Designing a minibinder against an Asp23/Gls24 family protein

The target is an Asp23/Gls24 family envelope stress response protein from an Actinomycetes bacterium, possibly just one domain of it.

Target sequence: MAIDPDAVVIATLSCPSVAAMASGRRDEVATYLPGRRVPGLRISSQEVEVHVVARWGVFLPAVGPEIQNAVAPLAGDVPVTVFVDDIQAPSEELALPPG

Starting binder: GAEVLSASARIEPDPETGRVNVEAVTKYLFDGKPATNVIRLSFPPEGVDLSSDDELIVNKEGHIYRITVDPKADPLRPLTIERID

Structure prediction before any mutation:
């Protein structure tokens, strides 16, 4: 079964606990497509690795199951491993202006 | 759903670099299939204070946090992070 990396990213980023895709400590985790890369995914026939930055205040042990629920329909029988590589720090001061 | 099978957590100083790593691994069943959630945080030597094997004080982006690991007390909460400033 061919796993669609774009669909996996969309599903992952739709999870409420996820702030962003992470790419590993040395920017090493990505899926490469023609003319572009999809950070935070490593896909093989044996495993789908999903690397994320979690939102501050979320219950970290639940992040994996939440992402698994969103990604499993896209991954079929291939196991999913979720990595939380960082936590987004709270920003109480201010957000940057839009755009 | 998800059913937790095991959880572990540890604070692991790296004497080569001075960084302090915090890892928590949760293994669970999702719809009867095995899955893994890995939390892997790494903090630079500046602004960290390893007060015990199970507790780390960190300065992250100007805020002070206490990170505590206790996988045996609650497998659903193998680590906790608390802002203390």
């Amino acid at each position: 079964m061919a796993i669609d990396p774009d669909a996996v990213v969309i599903a992952t980023l739709s999870c409420p606990s996820v702030a962003a895709m992470a790419s590993g400590r040395r920017d090493e985790v990505a899926t490469y497509l023609p003319g572009r890369r999809v950070p935070g995914l490593r896909i093989s026939s044996q495993e789908v690795e999903v690397h994320v930055v979690a939102r501050w205040g979320v219950f970290l042990p639940a992040v994996g199951p939440e992402i698994q629920n969103a990604v499993a329909p896209l991954a079929g029988d291939v196991p999913v491993t979720v990595f939380v590589d960082d936590i987004q720090a709270p920003s109480e001061e201010l957000a940057l202006p839009p755009g | 759903g998800a059913e937790v099978l095991s959880a572990s957590a540890r604070i692991e100083p790296d004497p080569e670099t001075g960084r302090v790593n915090v890892e928590a691994v949760t293994k669970y069943l999702f719809d009867g299939k095995p899955a893994t959630n890995v939390i892997r945080l790494s903090f630079p030597p500046e602004g960290v204070d390893l007060s015990s094997d199970d507790e780390l004080i960190v300065n992250k982006e100007g805020h002070i946090y206490r990170i505590t690991v206790d996988p045996k007390a609650d497998p659903l909460r193998p680590l906790t992070i608390e802002r203390i400033d």

Every structure and binding outcome here is predicted by computation, and none is measured.

1. What does R83N do in the binder's seventh strand? Prediction: affinity is about the same, and the starting design stays. The arginine forms a salt bridge with target E92, whereas asparagine only grazes target W56. Binder K60 meanwhile gains contact with target A89. The salt bridge appears dispensable.

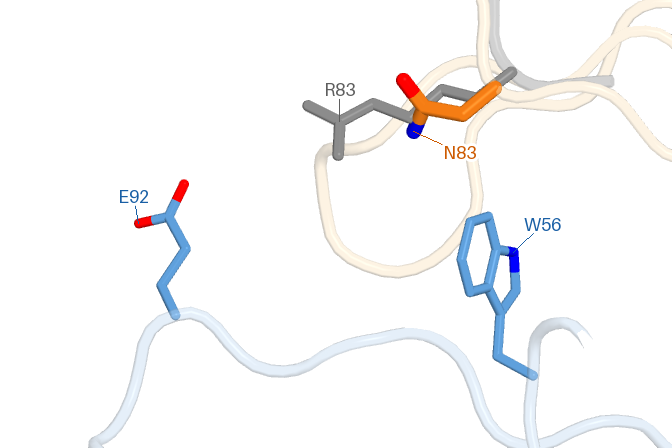
R83N near target W56 and E92, with the old side chain gray, the new one orange and target residues blue. The close-ups each come from a single predicted structure, whose polar contacts are dashed; the text follows the consensus of the predictions, so the two can differ.

2. How does the binder fare with T17E+E61D+Y65F? Prediction: it is a better predicted binder and becomes the best design so far. Loop position 17, previously out of contact, forms a salt bridge with target R25. The shorter D61 largely withdraws from target A89. In strand 6, F65 keeps tyrosine's contact with target W56 and adds P90, nonpolar rings that suit phenylalanine. Charge pairing and packing may both help, but their shares cannot be separated.

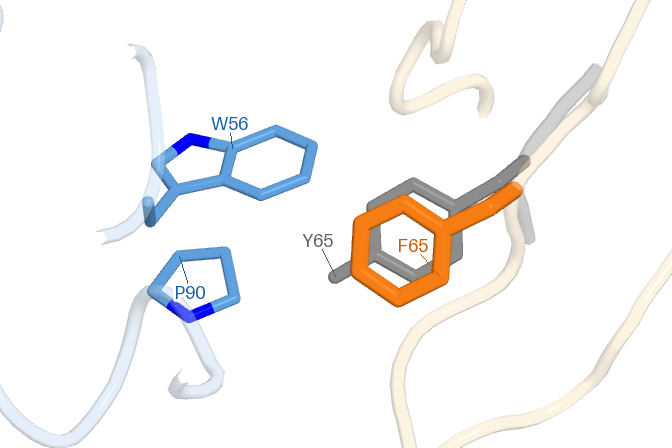
Y65F beside target W56 and P90.

3. What follows from A35Y, in strand 3? Prediction: affinity is lower, so alanine stays. Alanine only brushes target Q68 and V80. Tyrosine rests against Q68, but binder A2 loses target P65, and binder Y28 loses its packing and backbone hydrogen bond with target G64. The large ring seems to unsettle its neighbors' fit against the target helix.

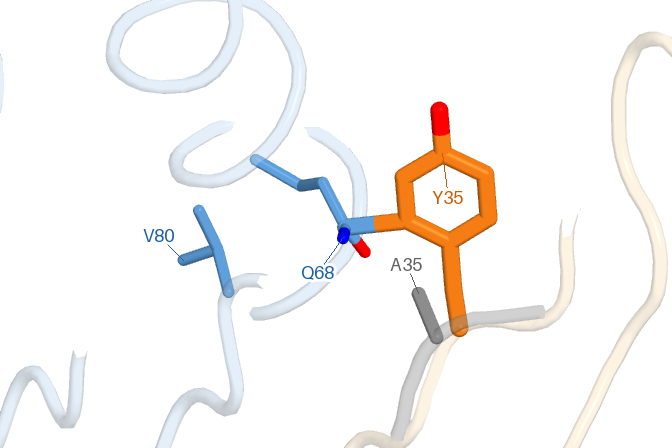
A35Y with target Q68 and V80.

4. Farther along that strand, what is the effect of L41A? Prediction: the design is far less likely to bind, by the model, and leucine is retained. Leucine lies against target D86, while alanine merely skims D85. Binder T36 also loses target T81, and binder N37 loses its hydrogen bond to the backbone of target P61. Leucine may anchor this strand, which pairs with a strand of the target, so trimming it could loosen contacts some distance away.

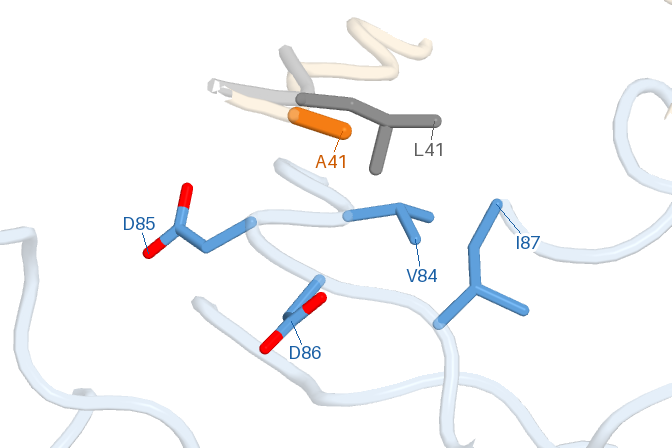
L41A with target V84, D85, D86 and I87.

5. What happens with the loop substitution L76E? Prediction: affinity is higher, and this design takes over as the best so far. Both side chains make only glancing contact with target F59 and P61, and binder Y28 loses its packing against target G64. The contacts do not explain the gain. Possibly a polar residue suits this loop better than a hydrophobic one with little to bury itself against.

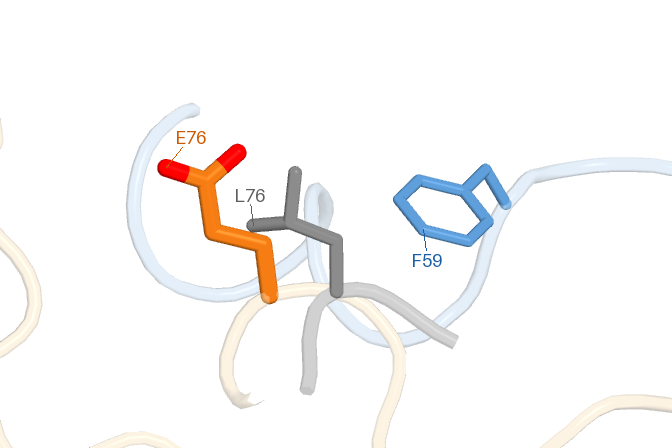
L76E near target F59.

6. What comes of R19G+R40V+S42T+F65D? Prediction: this is a poorer predicted binder, and the set is dropped. G19 removes a positive charge near target R25, along with the contact there, while T42 settles against R25. V40 keeps the backbone pairing with target V84 but loses arginine's contact with F83. D65 still meets target W56 but gives up P90. Elsewhere, binder L41 gains target I87, while binder I39 and H63 lose target P61 and P90, respectively. Lost packing plausibly outweighs any relief from repulsion, though no single substitution can be blamed.

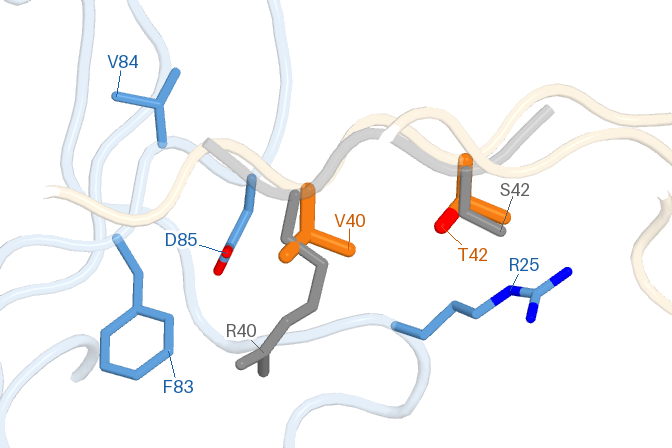
R40V+S42T with target R25, F83, V84 and D85.

7. Back in the loop, what does E76R do? Prediction: affinity is essentially unchanged, and glutamate stays. Arginine, like glutamate, hardly reaches target F59 and P61, though elsewhere the salt bridge from binder E17 to target R25 reappears. Since either charge serves, the gain in step 5 probably reflects polarity or the removal of leucine more than any particular charge pair.

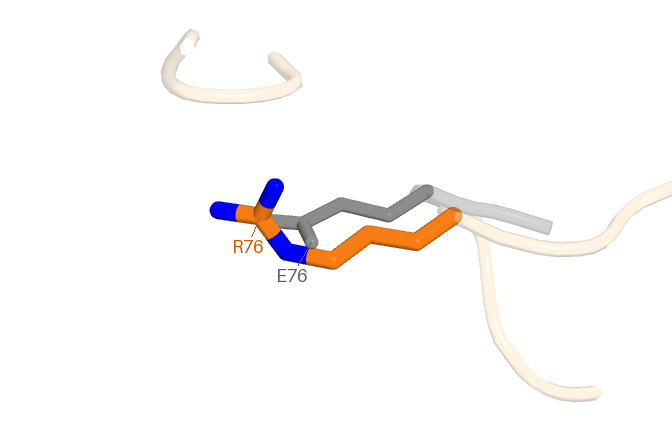
E76R, with no target residue close enough to be drawn.

8. How does the design respond to A35G? Prediction: it is about as likely to bind, by the model, and alanine remains for now. Both residues sit at the fringe of target Q68 and V80. Binder Y28 gains packing against target G64 and Q68 and a hydrogen bond to Q68, while binder F30 loses target A72. Together with step 3, this suggests that position 35 should be small.

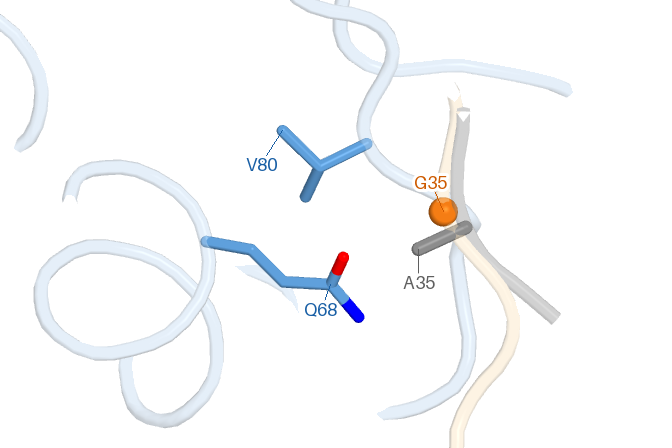
A35G with target Q68 and V80.

9. What about N37L, also in strand 3? Prediction: the result is a better predicted binder, and leucine is carried forward. Asparagine hydrogen-bonds to the backbone of target P61 and G64. Leucine gives up those bonds and nestles among target P61, G64 and V82, where helix meets strand. Binder Y28 and L41 regain target G64 and I87, respectively, although binder I39 and P78 lose target P61. Filling this nonpolar hollow appears to be worth more than the hydrogen bonds.

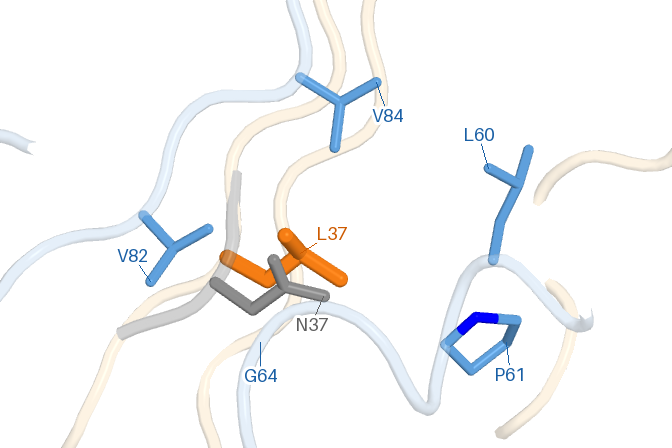
N37L among target L60, P61, G64, V82 and V84.

10. In strand 2, what is the consequence of Y28D? Prediction: affinity is lower, and tyrosine is kept. Its ring lies across target G64 and P65, whereas aspartate makes no lasting contact. Binder K33 gains a hydrogen bond to the backbone of target G76, apparently too little to compensate. Glycine leaves the helix surface open, which likely suits a broad ring better than a short, charged group.

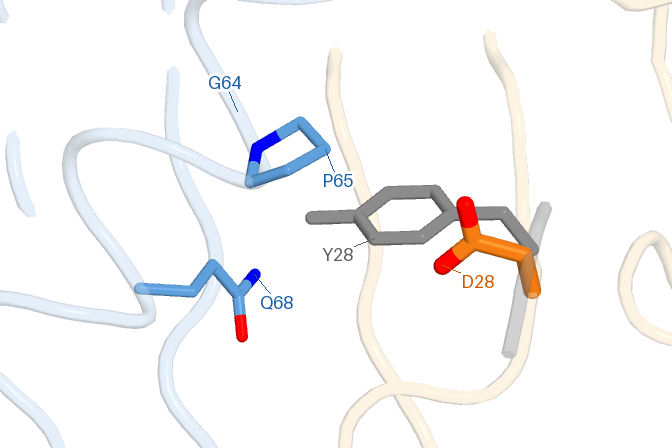
Y28D with target G64, P65 and Q68.

11. What does D85E do at the binder's C-terminus? Prediction: affinity stays about level, so aspartate is left in place. Neither residue engages the target, and a slightly longer side chain of the same charge presumably has little to alter.

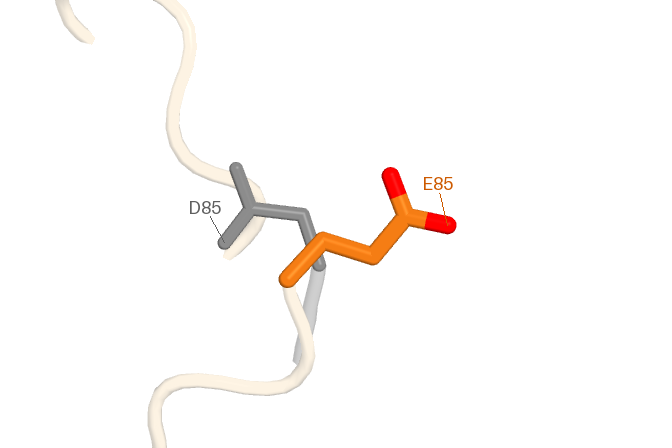
Binder substitution D85E, with no target residue near enough to be shown.

12. Where does Y28F+L37V+R77S+L79I leave the design? Prediction: it is less likely to bind, by the model, and none of these is adopted. F28 touches target P65 and Q68 but leaves G64. The shorter V37 keeps target G64 and V82 but misses P61. S77 loses arginine's contact with target F59, and I79 loses leucine's faint touch on target L60. Binder A35 does gain target Q68. Coverage of the nonpolar patch thins overall, which may explain the decline without singling out one cause.

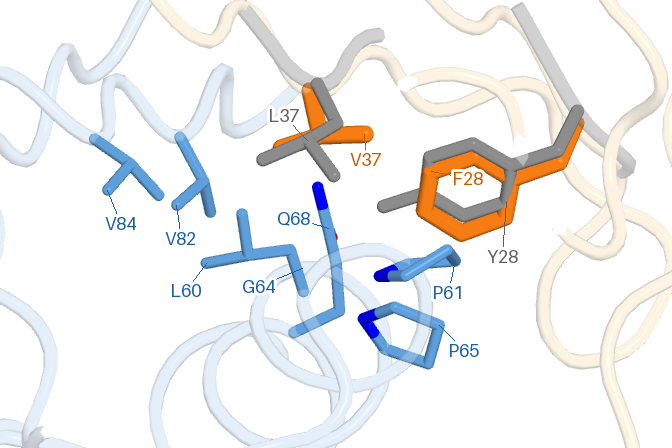
L37V+Y28F with target L60, P61, G64, P65, Q68, V82 and V84.

13. Near the N-terminus, what follows from A2P? Prediction: affinity is higher, making this the best design so far. Alanine and proline both rest against target P65, so the pattern of contacts offers no explanation. Proline might stiffen the end of the chain or fit the target's ring more snugly.

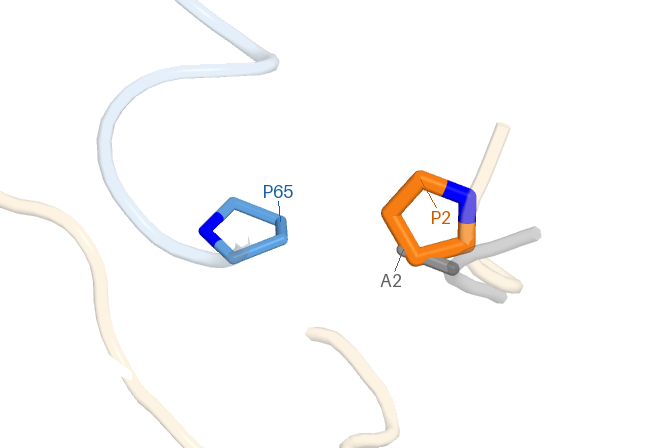
A2P beside target P65.

14. What is the result of D31R+A35G+A73N+R77N? Prediction: the design is more likely to bind, by the model, and the whole set is carried forward. R31 hydrogen-bonds to target N69, which aspartate did not reach. N77 keeps arginine's contact with target F59 and adds P61. G35 stays marginal, and position 73 remains out of contact. Binder Y28 gains packing and a hydrogen bond with target Q68, while binder F30 shifts from target Q68 and A72 to P65. A35G alone was neutral in an earlier design, so the loop substitutions are plausible contributors, but none is isolated.

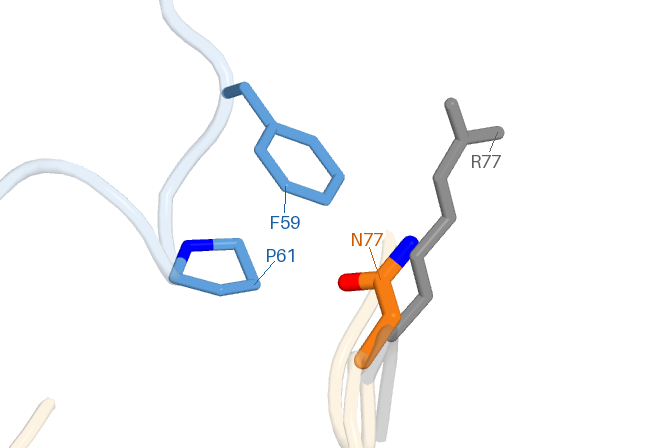
R77N with target F59 and P61.

15. How does Y28F+L37E+N77Q turn out? Prediction: it is a poorer predicted binder and is set aside. F28 preserves the ring's packing but, lacking a hydroxyl, loses the hydrogen bonds to target Q68 and the G64 backbone. E37 keeps target G64 but loses P61 and V82, bringing a charge to a nonpolar site. Q77 loses target P61 and scarcely meets F59. Binder R31, K33 and P34 gain contacts with target N69, A72 and Q68, respectively. Any of the substitutions could account for the decline.

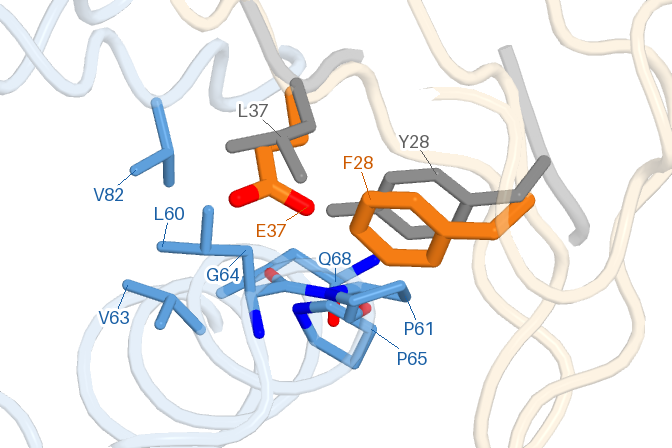
L37E+Y28F with target L60, P61, V63, G64, P65, Q68 and V82.

16. What does K33R do in strand 3? Prediction: affinity is much the same, and lysine stays. K33 hydrogen-bonds through its backbone to target Q68. Arginine instead lies against target Q68 and A72 and hydrogen-bonds to the G76 backbone. The exchange seems an even one, so either long, basic side chain can serve.

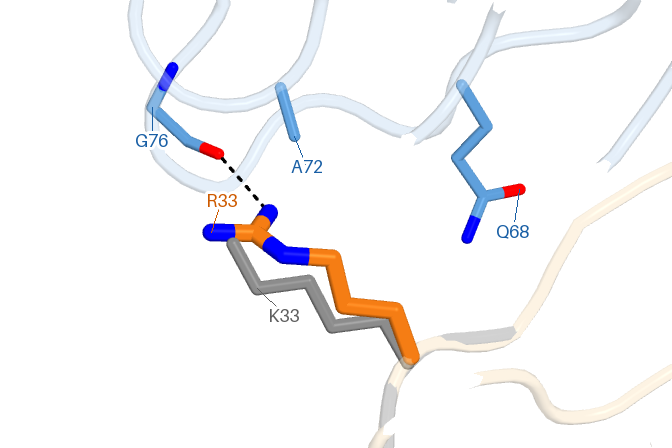
K33R with target Q68, A72 and G76.

17. In strand 7, what is the effect of L79F? Prediction: affinity is much lower, so leucine is retained. Leucine just grazes target L60. Phenylalanine presses against it, but binder I81 loses L60 and binder N77 loses target P61. The ring probably crowds its neighbors off the patch, although those losses may not fully explain so large a drop.

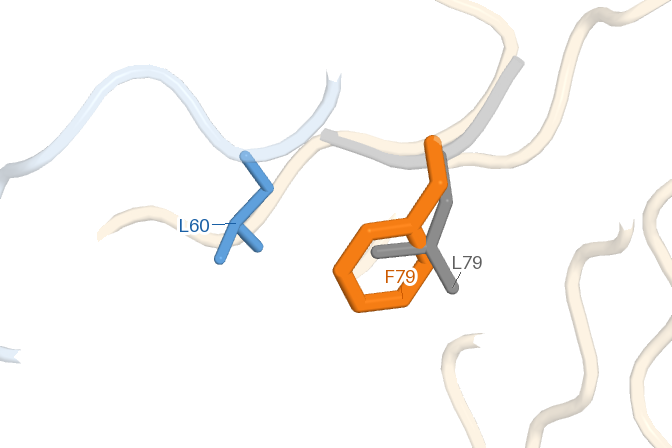
L79F beside target L60.

The best design overall is that of step 14, a far better predicted binder than the start, with a confidently modelled interface. It carries A2P+T17E+D31R+A35G+N37L+E61D+Y65F+A73N+L76E+R77N.

Final binder: GPEVLSASARIEPDPEEGRVNVEAVTKYLFRGKPGTLVIRLSFPPEGVDLSSDDELIVNKDGHIFRITVDPKNDPENPLTIERID

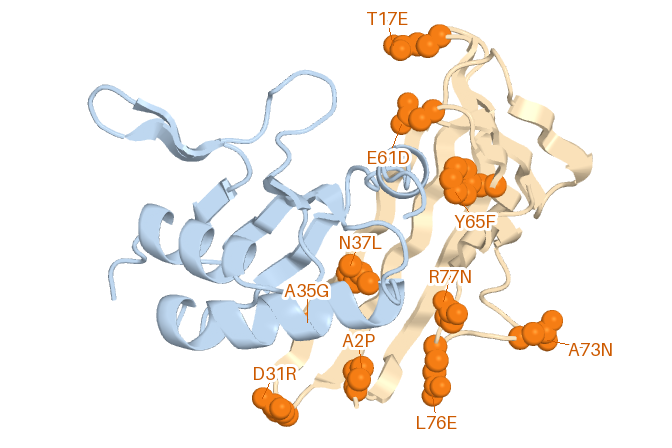
The final complex, with the target pale blue, the binder pale orange and side chains that differ from the start as orange spheres.

What does this target want from a binder? The predictions favor a strand that pairs with the backbone of target V82 and V84, supplied here by binder T36, V38 and R40. Along it, they favor leucine at 37 to fill the hollow by target P61, G64 and V82, and leucine at 41 against target D86 and I87. Between them, binder I39 covers target L60 and V84, though it was never varied.

On the target helix, the predictions favor an aromatic ring at binder position 28, with tyrosine also supplying hydrogen bonds, and proline at 2 against target P65. At binder 76, either charge does better than leucine. Binder F65 against target W56 and P90, E17 opposite target R25 and R26, R31 at target N69, and N77 over target F59 and P61 all belong to favored combinations, with their individual value unresolved.

The predictions argue against a bulky ring at binder 35 or 79, against trimming 41 to alanine, and against aspartate at 28. More tentatively, they disfavor shortening or charging 37. Throughout, they favor side chains that fill the available space while leaving their neighbors' contacts largely intact.